The starting design is a 92-residue minibinder that sits against the helices of its target, the bacterial protein FlgN.

Target sequence: MTMLTTVPADGTAVGESPVPALLKLYARERELYVEVLQLSREQAAMIRRGESLAAVRRVLAAKRDRLDEVARLERLLIAPRRSWQGRHRGERLPAAADLQQVLQDLGGLIEEILMAEAENDRLFLEMARGGL

Starting design: SLSKKVVKIIREFFKDLIKYADPPGGKAQSRINSYLKRQGEIFLILLQKELEKLLDALINGDPKAKEKFKEFGLNDEQIKKLADAYKESKKN

Predicted starting complex, target first:
Amino acid sequence: MTMLTTVPADGTAVGESPVPALLKLYARERELYVEVLQLSREQAAMIRRGESLAAVRRVLAAKRDRLDEVARLERLLIAPRRSWQGRHRGERLPAAADLQQVLQDLGGLIEEILMAEAENDRLFLEMARGGL
Amino acid sequence: SLSKKVVKIIREFFKDLIKYADPPGGKAQSRINSYLKRQGEIFLILLQKELEKLLDALINGDPKAKEKFKEFGLNDEQIKKLADAYKESKKN
């Protein structure tokens, strides 16, 4: 349920702004995605070195833990994200520079993670074809 | 090769490799999860082949084989369940 602030604003929220909550949650998400990227690069290195399946499993489990926490954070983001969008209805967002920077960082991290996972996918296929 | 029942037990013990929470509205994480699900499926195939090589030694009480199953994160209860299922599958 969206909670509406009745005080007219000039596009900059005062008091009950969702921006502090968004910033806190997205900053934590950024930390988790940095860890996911590091683990994905470590995974590729482990596969290239021919490390054991048990070692690779531990990295996969560590990534799963981080992504499960991201999913939990995304559930917490629903209300403040809706509140932010509802107030402005597609107009300029009342963004703090810090929030905009975190969102840009997340976009770049996600792109790097997708590239790293595409490489890991290729390495897994090669391992299944050649190492068995 | 391993019976369907033994394979099902292995997949249940390692289902976390292919089960990922879908976040609401998260297209980017869904794309990442798709890669990890596929990697998990390939990993399970590789794991089944590795465990198959060890199952005879396991049911004969070889502690080296048991330690290998523990390295994959199985506890004593899980290892016993798998060993019992494998023994039963060999009776036919």

The binder's helix 2 makes most of the contacts: I32 and L36 lie against target L67, Q39 hydrogen-bonds to target Q43 and E117, and I42 and F43 meet target F124. Helix 1 and the following loop run along target R57, R64 and R75, while helix 3 places F72 beside target L53. All structures and binding effects here are computed rather than measured, so experiments could disagree. Each trial makes substitutions in the best design so far, called the parent.

Trial 1 is L46V/F72V. In helix 2, L46 touches target L53, M127 and A128, while F72 rests on target L53 and A54. Predicted affinity is about unchanged, and the parent stays. V46 keeps all three partners. V72 loses the ring's packing but retains a backbone hydrogen bond to target R57, suggesting that the ring is not essential.

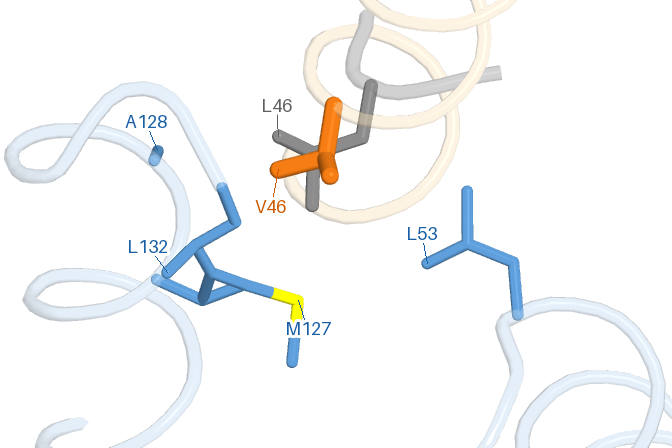
L46V beside target L53, M127 and A128, with the old side chain gray, the new one orange and target residues blue. Here and below, any dashes link polar atoms that lie close in one sampled model; the text counts only contacts that most of the models share.

Trial 2 makes L17M/Q29W. L17 in helix 1 contacts target L60, and Q29 in helix 2 touches target V70 and hydrogen-bonds to the backbone of target L67. The pair is expected to make little difference and is not kept. M17 adds target R57, and W29 keeps the hydrogen bond while spreading over target L67 and A71. Binder F43 loses target V56 and F124, which may offset those gains.

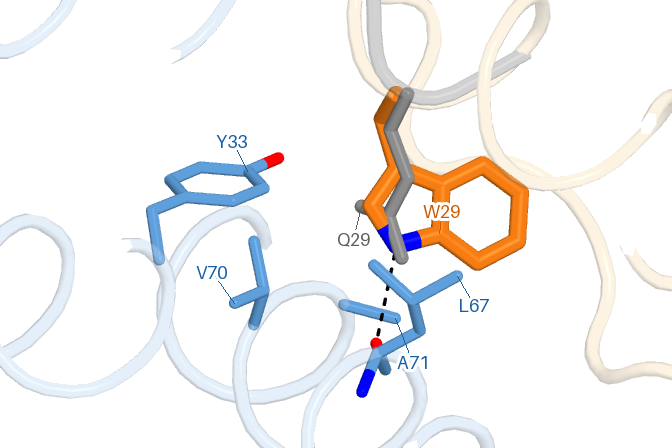
Q29W among target Y33, L67, V70 and A71.

Trial 3 tests D16P/Q29V. D16 in helix 1 forms a salt bridge with target R57 and meets target R64 through packing and a backbone hydrogen bond. Q29 again starts beside target L67 and V70. The substitutions are predicted to improve binding, and both enter the parent. P16 gives up the salt bridge but holds R64, while V29 keeps only V70. Nearby, binder I32 gains target Y33, and Q39 bonds to target D121. Proline may steady the backbone, and valine may suit its nonpolar neighbor, but their effects cannot be separated.

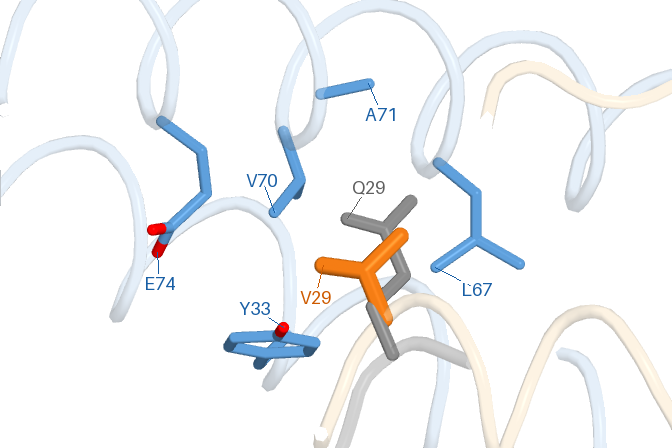
Q29V with target L67, V70 and A71 nearby.

Trial 4 combines F14I/P16I/L47S. In helix 1, F14 leans on target R57 and P16 on target R64, while L47 in helix 2 only grazes target L53. Predicted affinity falls sharply, and the variant cannot be placed reliably on the target. Losing a ring, a backbone restraint and a hydrophobic side chain together may disturb the binder's own shape.

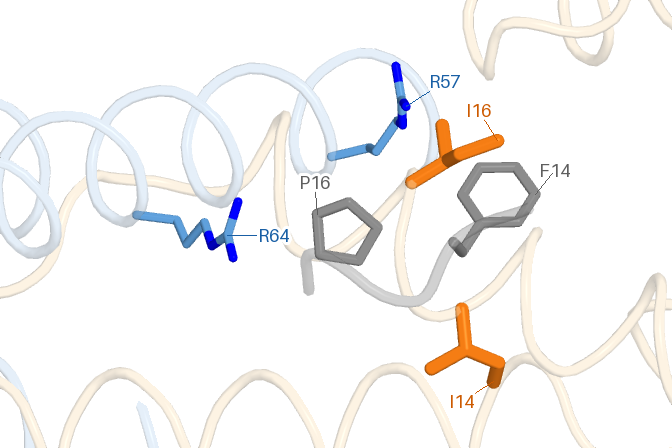
P16I and F14I near target R57 and R64, with the variant overlaid on the parent's pose.

Trial 5 introduces L17I/N33F/Q39A. L17 touches target R57 and L60, and N33 in helix 2 brushes target L67. Q39 hydrogen-bonds to target Q43, E117 and D121 and lies against F124. This set is predicted to impair binding severely. I17 adds target A61 and F33 covers target L67 and A71, but A39 retains only F124. The added packing probably cannot repay the lost hydrogen bonds.

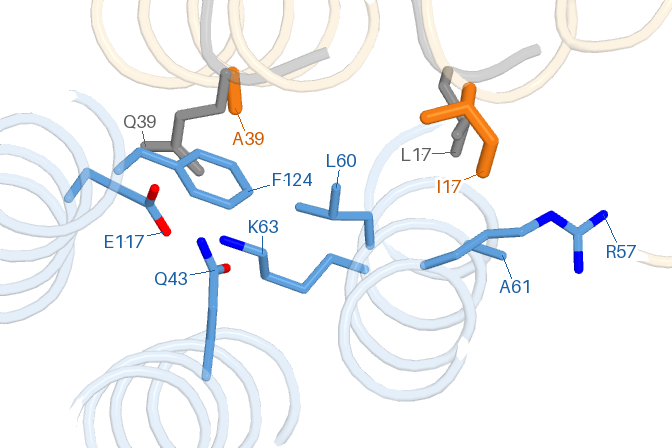
Q39A and L17I with target Q43, R57, L60, E117 and F124.

Trial 6 is L17Q/Y35M/E50D. L17 sits against target R57 and L60. Along helix 2, Y35 spans target L114, E117, A118 and D121, and E50 touches target L53. The combination is expected to hurt greatly. Q17 hydrogen-bonds to R57 but leaves L60, M35 misses D121, and D50 scarcely reaches L53. Thinner packing at three sites is a plausible cause.

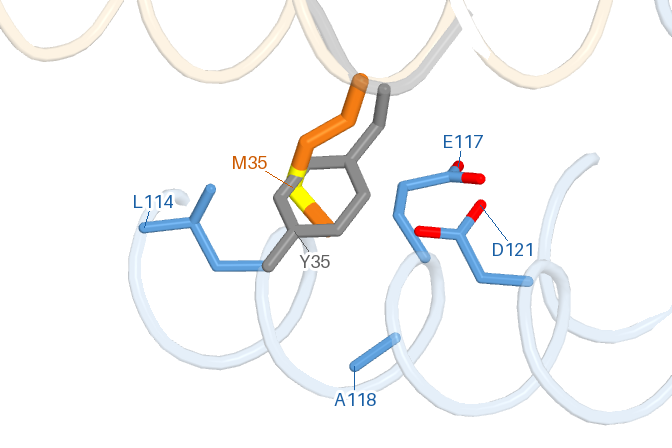
Y35M facing target L114, E117, A118 and D121.

Trial 7 makes Y20F/L36P. Loop residue Y20 rests on target R64, and L36 contacts target K63, L67 and E117. Predicted affinity falls. F20 adds L67, but P36 loses K63 and E117. Proline lacks the backbone NH that a residue in mid-helix normally uses for hydrogen bonding, so it is the likelier culprit.

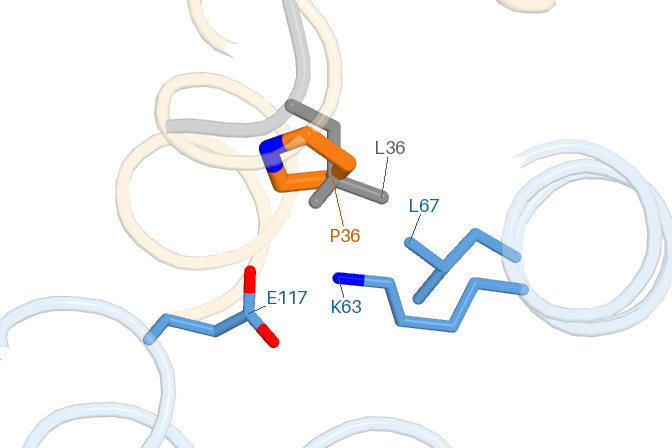
L36P next to target K63, L67 and E117.

Trial 8 tests I32A/L46F/L47I. I32 nestles among target Y33, L67 and I113, L46 meets target L53, M127 and A128, and L47 skims L53. These substitutions are predicted to diminish binding greatly. F46 keeps the same partners and I47 makes no lasting target contact, while A32 only brushes target I113 and L114. An underfilled hydrophobic pocket at binder position 32 is the simplest reading.

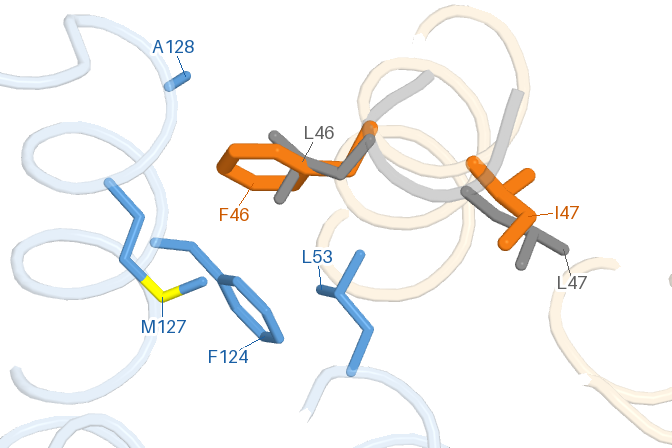
L46F and L47I near target L53, F124, M127 and A128.

Trial 9 brings in F14R/E50S, where F14 touches target R57 and E50 touches target L53. Predicted affinity drops steeply, and no dependable bound arrangement emerges. Placing an arginine beside R57 could cause charge repulsion, though there are no contacts to check this against.

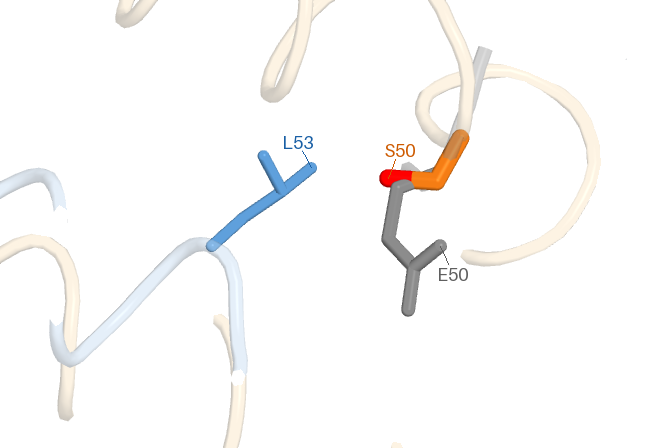
E50S beside target L53, with the variant superimposed on the parent's pose.

Trial 10 is I32Y/Q39K. I32 occupies the pocket of target Y33, L67 and I113, and Q39 bonds to target Q43, E117 and D121. The pair is expected to hurt badly, and the binder's placement becomes uncertain. Tyrosine may be too large for the pocket. Lysine complements the nearby acids in charge, but cannot both donate and accept hydrogen bonds as glutamine does.

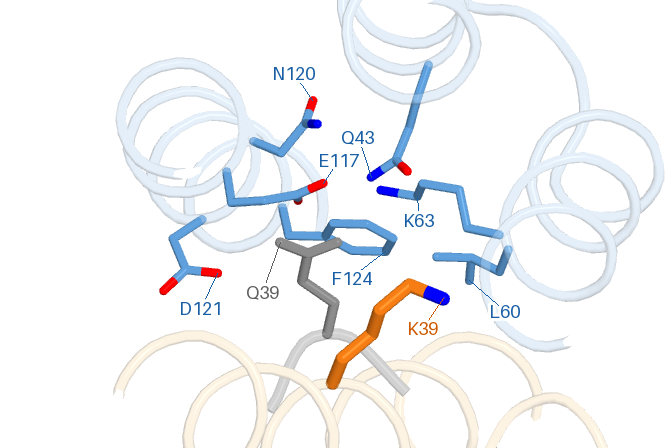
Q39K among target Q43, K63, E117 and D121, with the variant laid over the parent's pose.

Trial 11 makes P16F/K19P. Both P16 and loop residue K19 form backbone hydrogen bonds to target R64, and P16 also presses against it. The change is predicted to impair binding. F16 keeps only the hydrogen bond, P19 trades its bond for packing, and binder Y20 loses R64. Moving the proline may reshape the turn around this arginine.

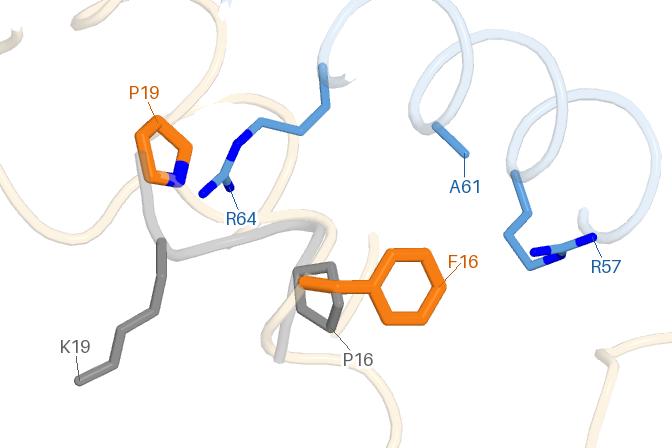
P16F and K19P alongside target R57, A61 and R64.

Trial 12 tests I32V/F72N. I32 contacts target Y33, L67 and I113, while F72 covers target L53 and A54. Predicted affinity falls. V32 no longer reaches Y33, and N72 keeps just the backbone bond to target R57. Since F72V shed the same packing in trial 1 without an evident cost, suspicion rests on the shorter V32, although a polar N72 may contribute.

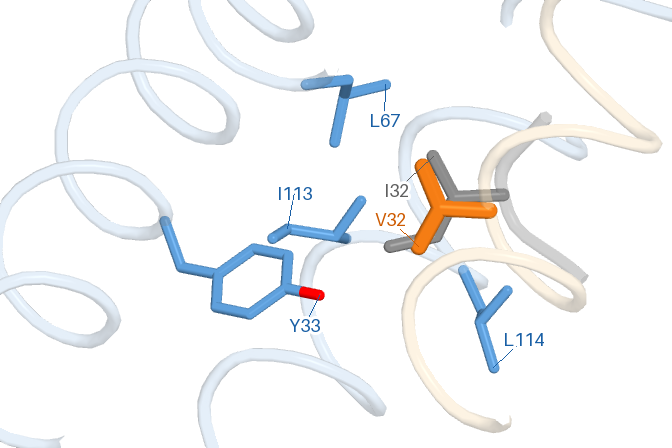
I32V among target Y33, L67, I113 and L114.

Trial 13 alters the loop with A21E/G25P. A21 lightly brushes target D68, A71 and R75, and G25 has no consistent partner. The pair is predicted to boost binding and is carried forward. E21 lies against target D68 and makes a backbone hydrogen bond to it, while binder D22 gains a backbone bond to target R75. P25 still stays clear of the target, but replacing a flexible glycine may hold the loop in a useful shape.

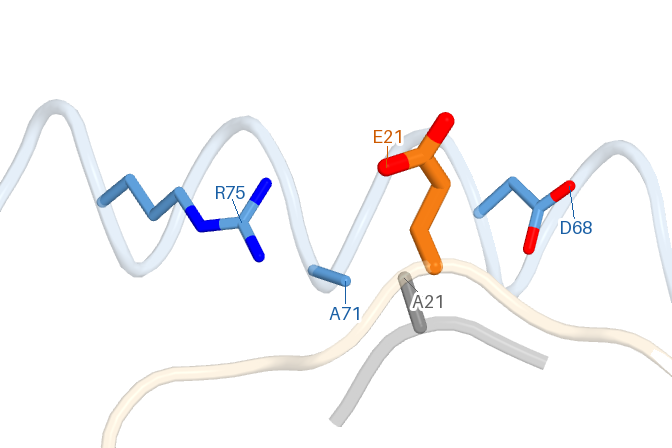
A21E beside target D68, A71 and R75.

Trial 14 combines L36I/Q39F/E71Y. L36 touches target K63, L67 and E117, Q39 bonds to target Q43, E117 and D121, and E71 in helix 3 skirts target A54, R57 and R58. Predicted affinity plunges, leaving no trustworthy model of the complex. Phenylalanine cannot make glutamine's side-chain hydrogen bonds, a likely cause that agrees with trials 5 and 10.

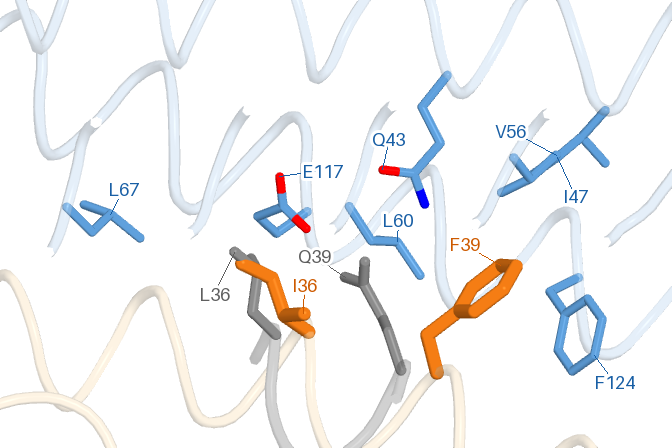
Q39F and L36I near target Q43, L67, E117 and F124, with the variant placed in the parent's pose.

Trial 15 is K19Y/P23F. In the loop, K19 makes its backbone bond to target R64, and P23 touches target A71. The substitutions are expected to hurt. Both contacts survive, but binder E21 loses target D68 and L17 loses target R57. The cost may be indirect, perhaps through a loop loosened by the removal of proline.

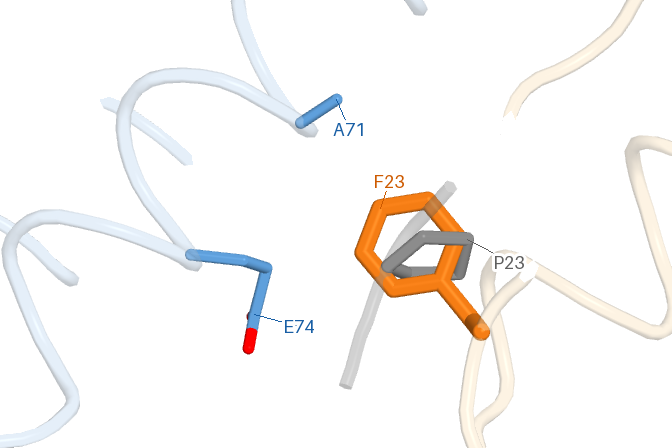
P23F by target A71 and E74, with the parent overlaid on the variant's pose.

Trial 16 makes Y20F/L36N/E71D. Y20 rests on target R64, L36 meets target K63, L67 and E117, and E71 lies at the fringe near target R57. Predicted affinity rises, and this variant becomes the parent. N36 hydrogen-bonds to K63 and E117 while still touching L67, and binder Q39 also gains a bond to K63. F20 adds L67, and D71 remains peripheral. A small amide probably suits the two charged neighbors better than leucine does. Y20F also appeared in trial 7, a reminder that a combination's outcome need not describe each member.

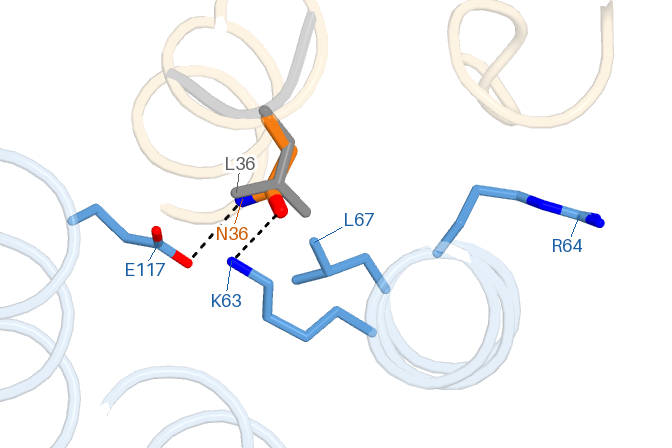
L36N with target K63, R64, L67 and E117.

Trial 17 tests L46D/L47I. L46 is surrounded by target L53, M127, A128 and L132, whereas L47 hardly reaches L53. The pair is predicted to diminish binding drastically, and no convincing bound position is found. Burying aspartate's charge among nonpolar side chains is probably costly, though L47I, also present in trial 8, cannot be cleared.

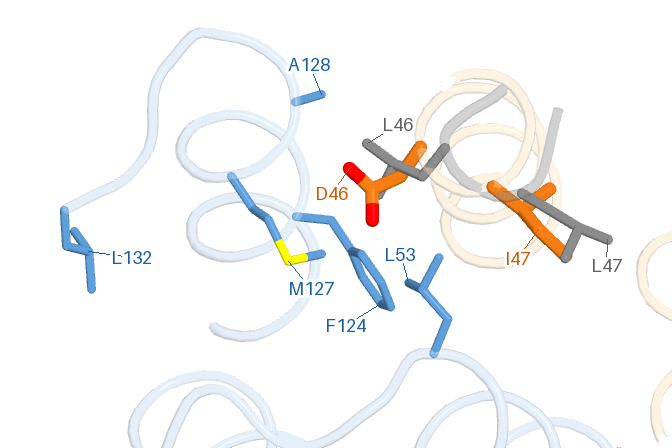
L46D and L47I near target L53, M127, A128 and L132.

Trial 18 introduces E21N/N36R. In this parent, E21 contacts target D68 and forms salt bridges with target R72 and R75, while N36 links target K63 and E117. The change is expected to hurt severely. N21 merely grazes R75. R36 loses both hydrogen bonds and lies on target R64 and L67, which binder F20 no longer touches. Lost charge pairing and crowding by the long arginine may both matter.

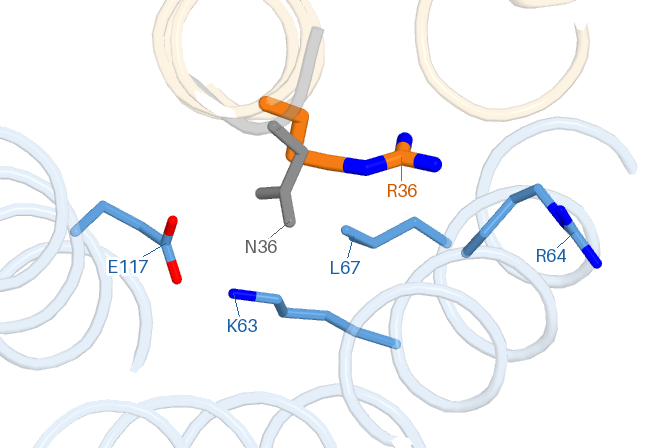
N36R among target K63, R64, L67 and E117.

The best design overall comes from trial 16. It carries D16P/Y20F/A21E/G25P/Q29V/L36N/E71D and is predicted to bind far better than the start, with a confidently modelled interface.

Final design: SLSKKVVKIIREFFKPLIKFEDPPPGKAVSRINSYNKRQGEIFLILLQKELEKLLDALINGDPKAKEKFKDFGLNDEQIKKLADAYKESKKN

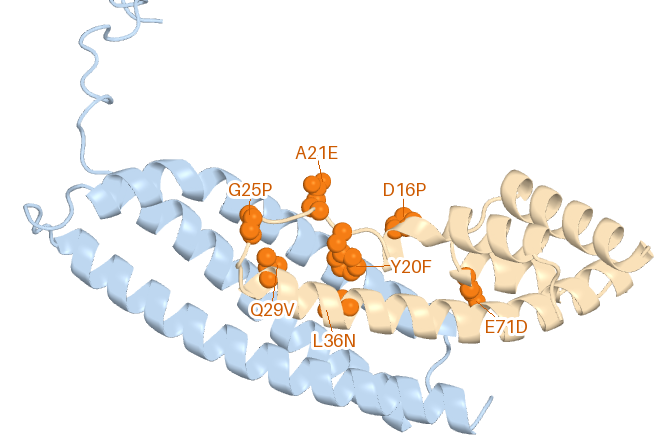
The final complex, with the target pale blue, the binder pale orange and side chains that differ from the start as orange spheres.

Because substitutions always came in groups, the preferences at single positions are inferences. Along the binder's helix 2, the predictions favor hydrophobic anchors flanking a polar center. Isoleucine at 32 fits target Y33, L67 and I113, tyrosine at 35 covers target L114 through D121, and a nonpolar residue at 46 meets target L53 and M127, beside the untested I42 and F43. Between these anchors, the amides N36 and Q39 hydrogen-bond around target K63 and E117.

In helix 1 and the loop, the predictions favor nonpolar side chains at 14, 17 and 20, prolines at 16, 23 and 25, and glutamate at 21 facing target R72 and R75. Binder positions 29 and 72 appear more tolerant. The predictions argue against replacing Q39, shrinking or enlarging I32, putting proline or arginine at 36, and placing a charge at 14 or 46.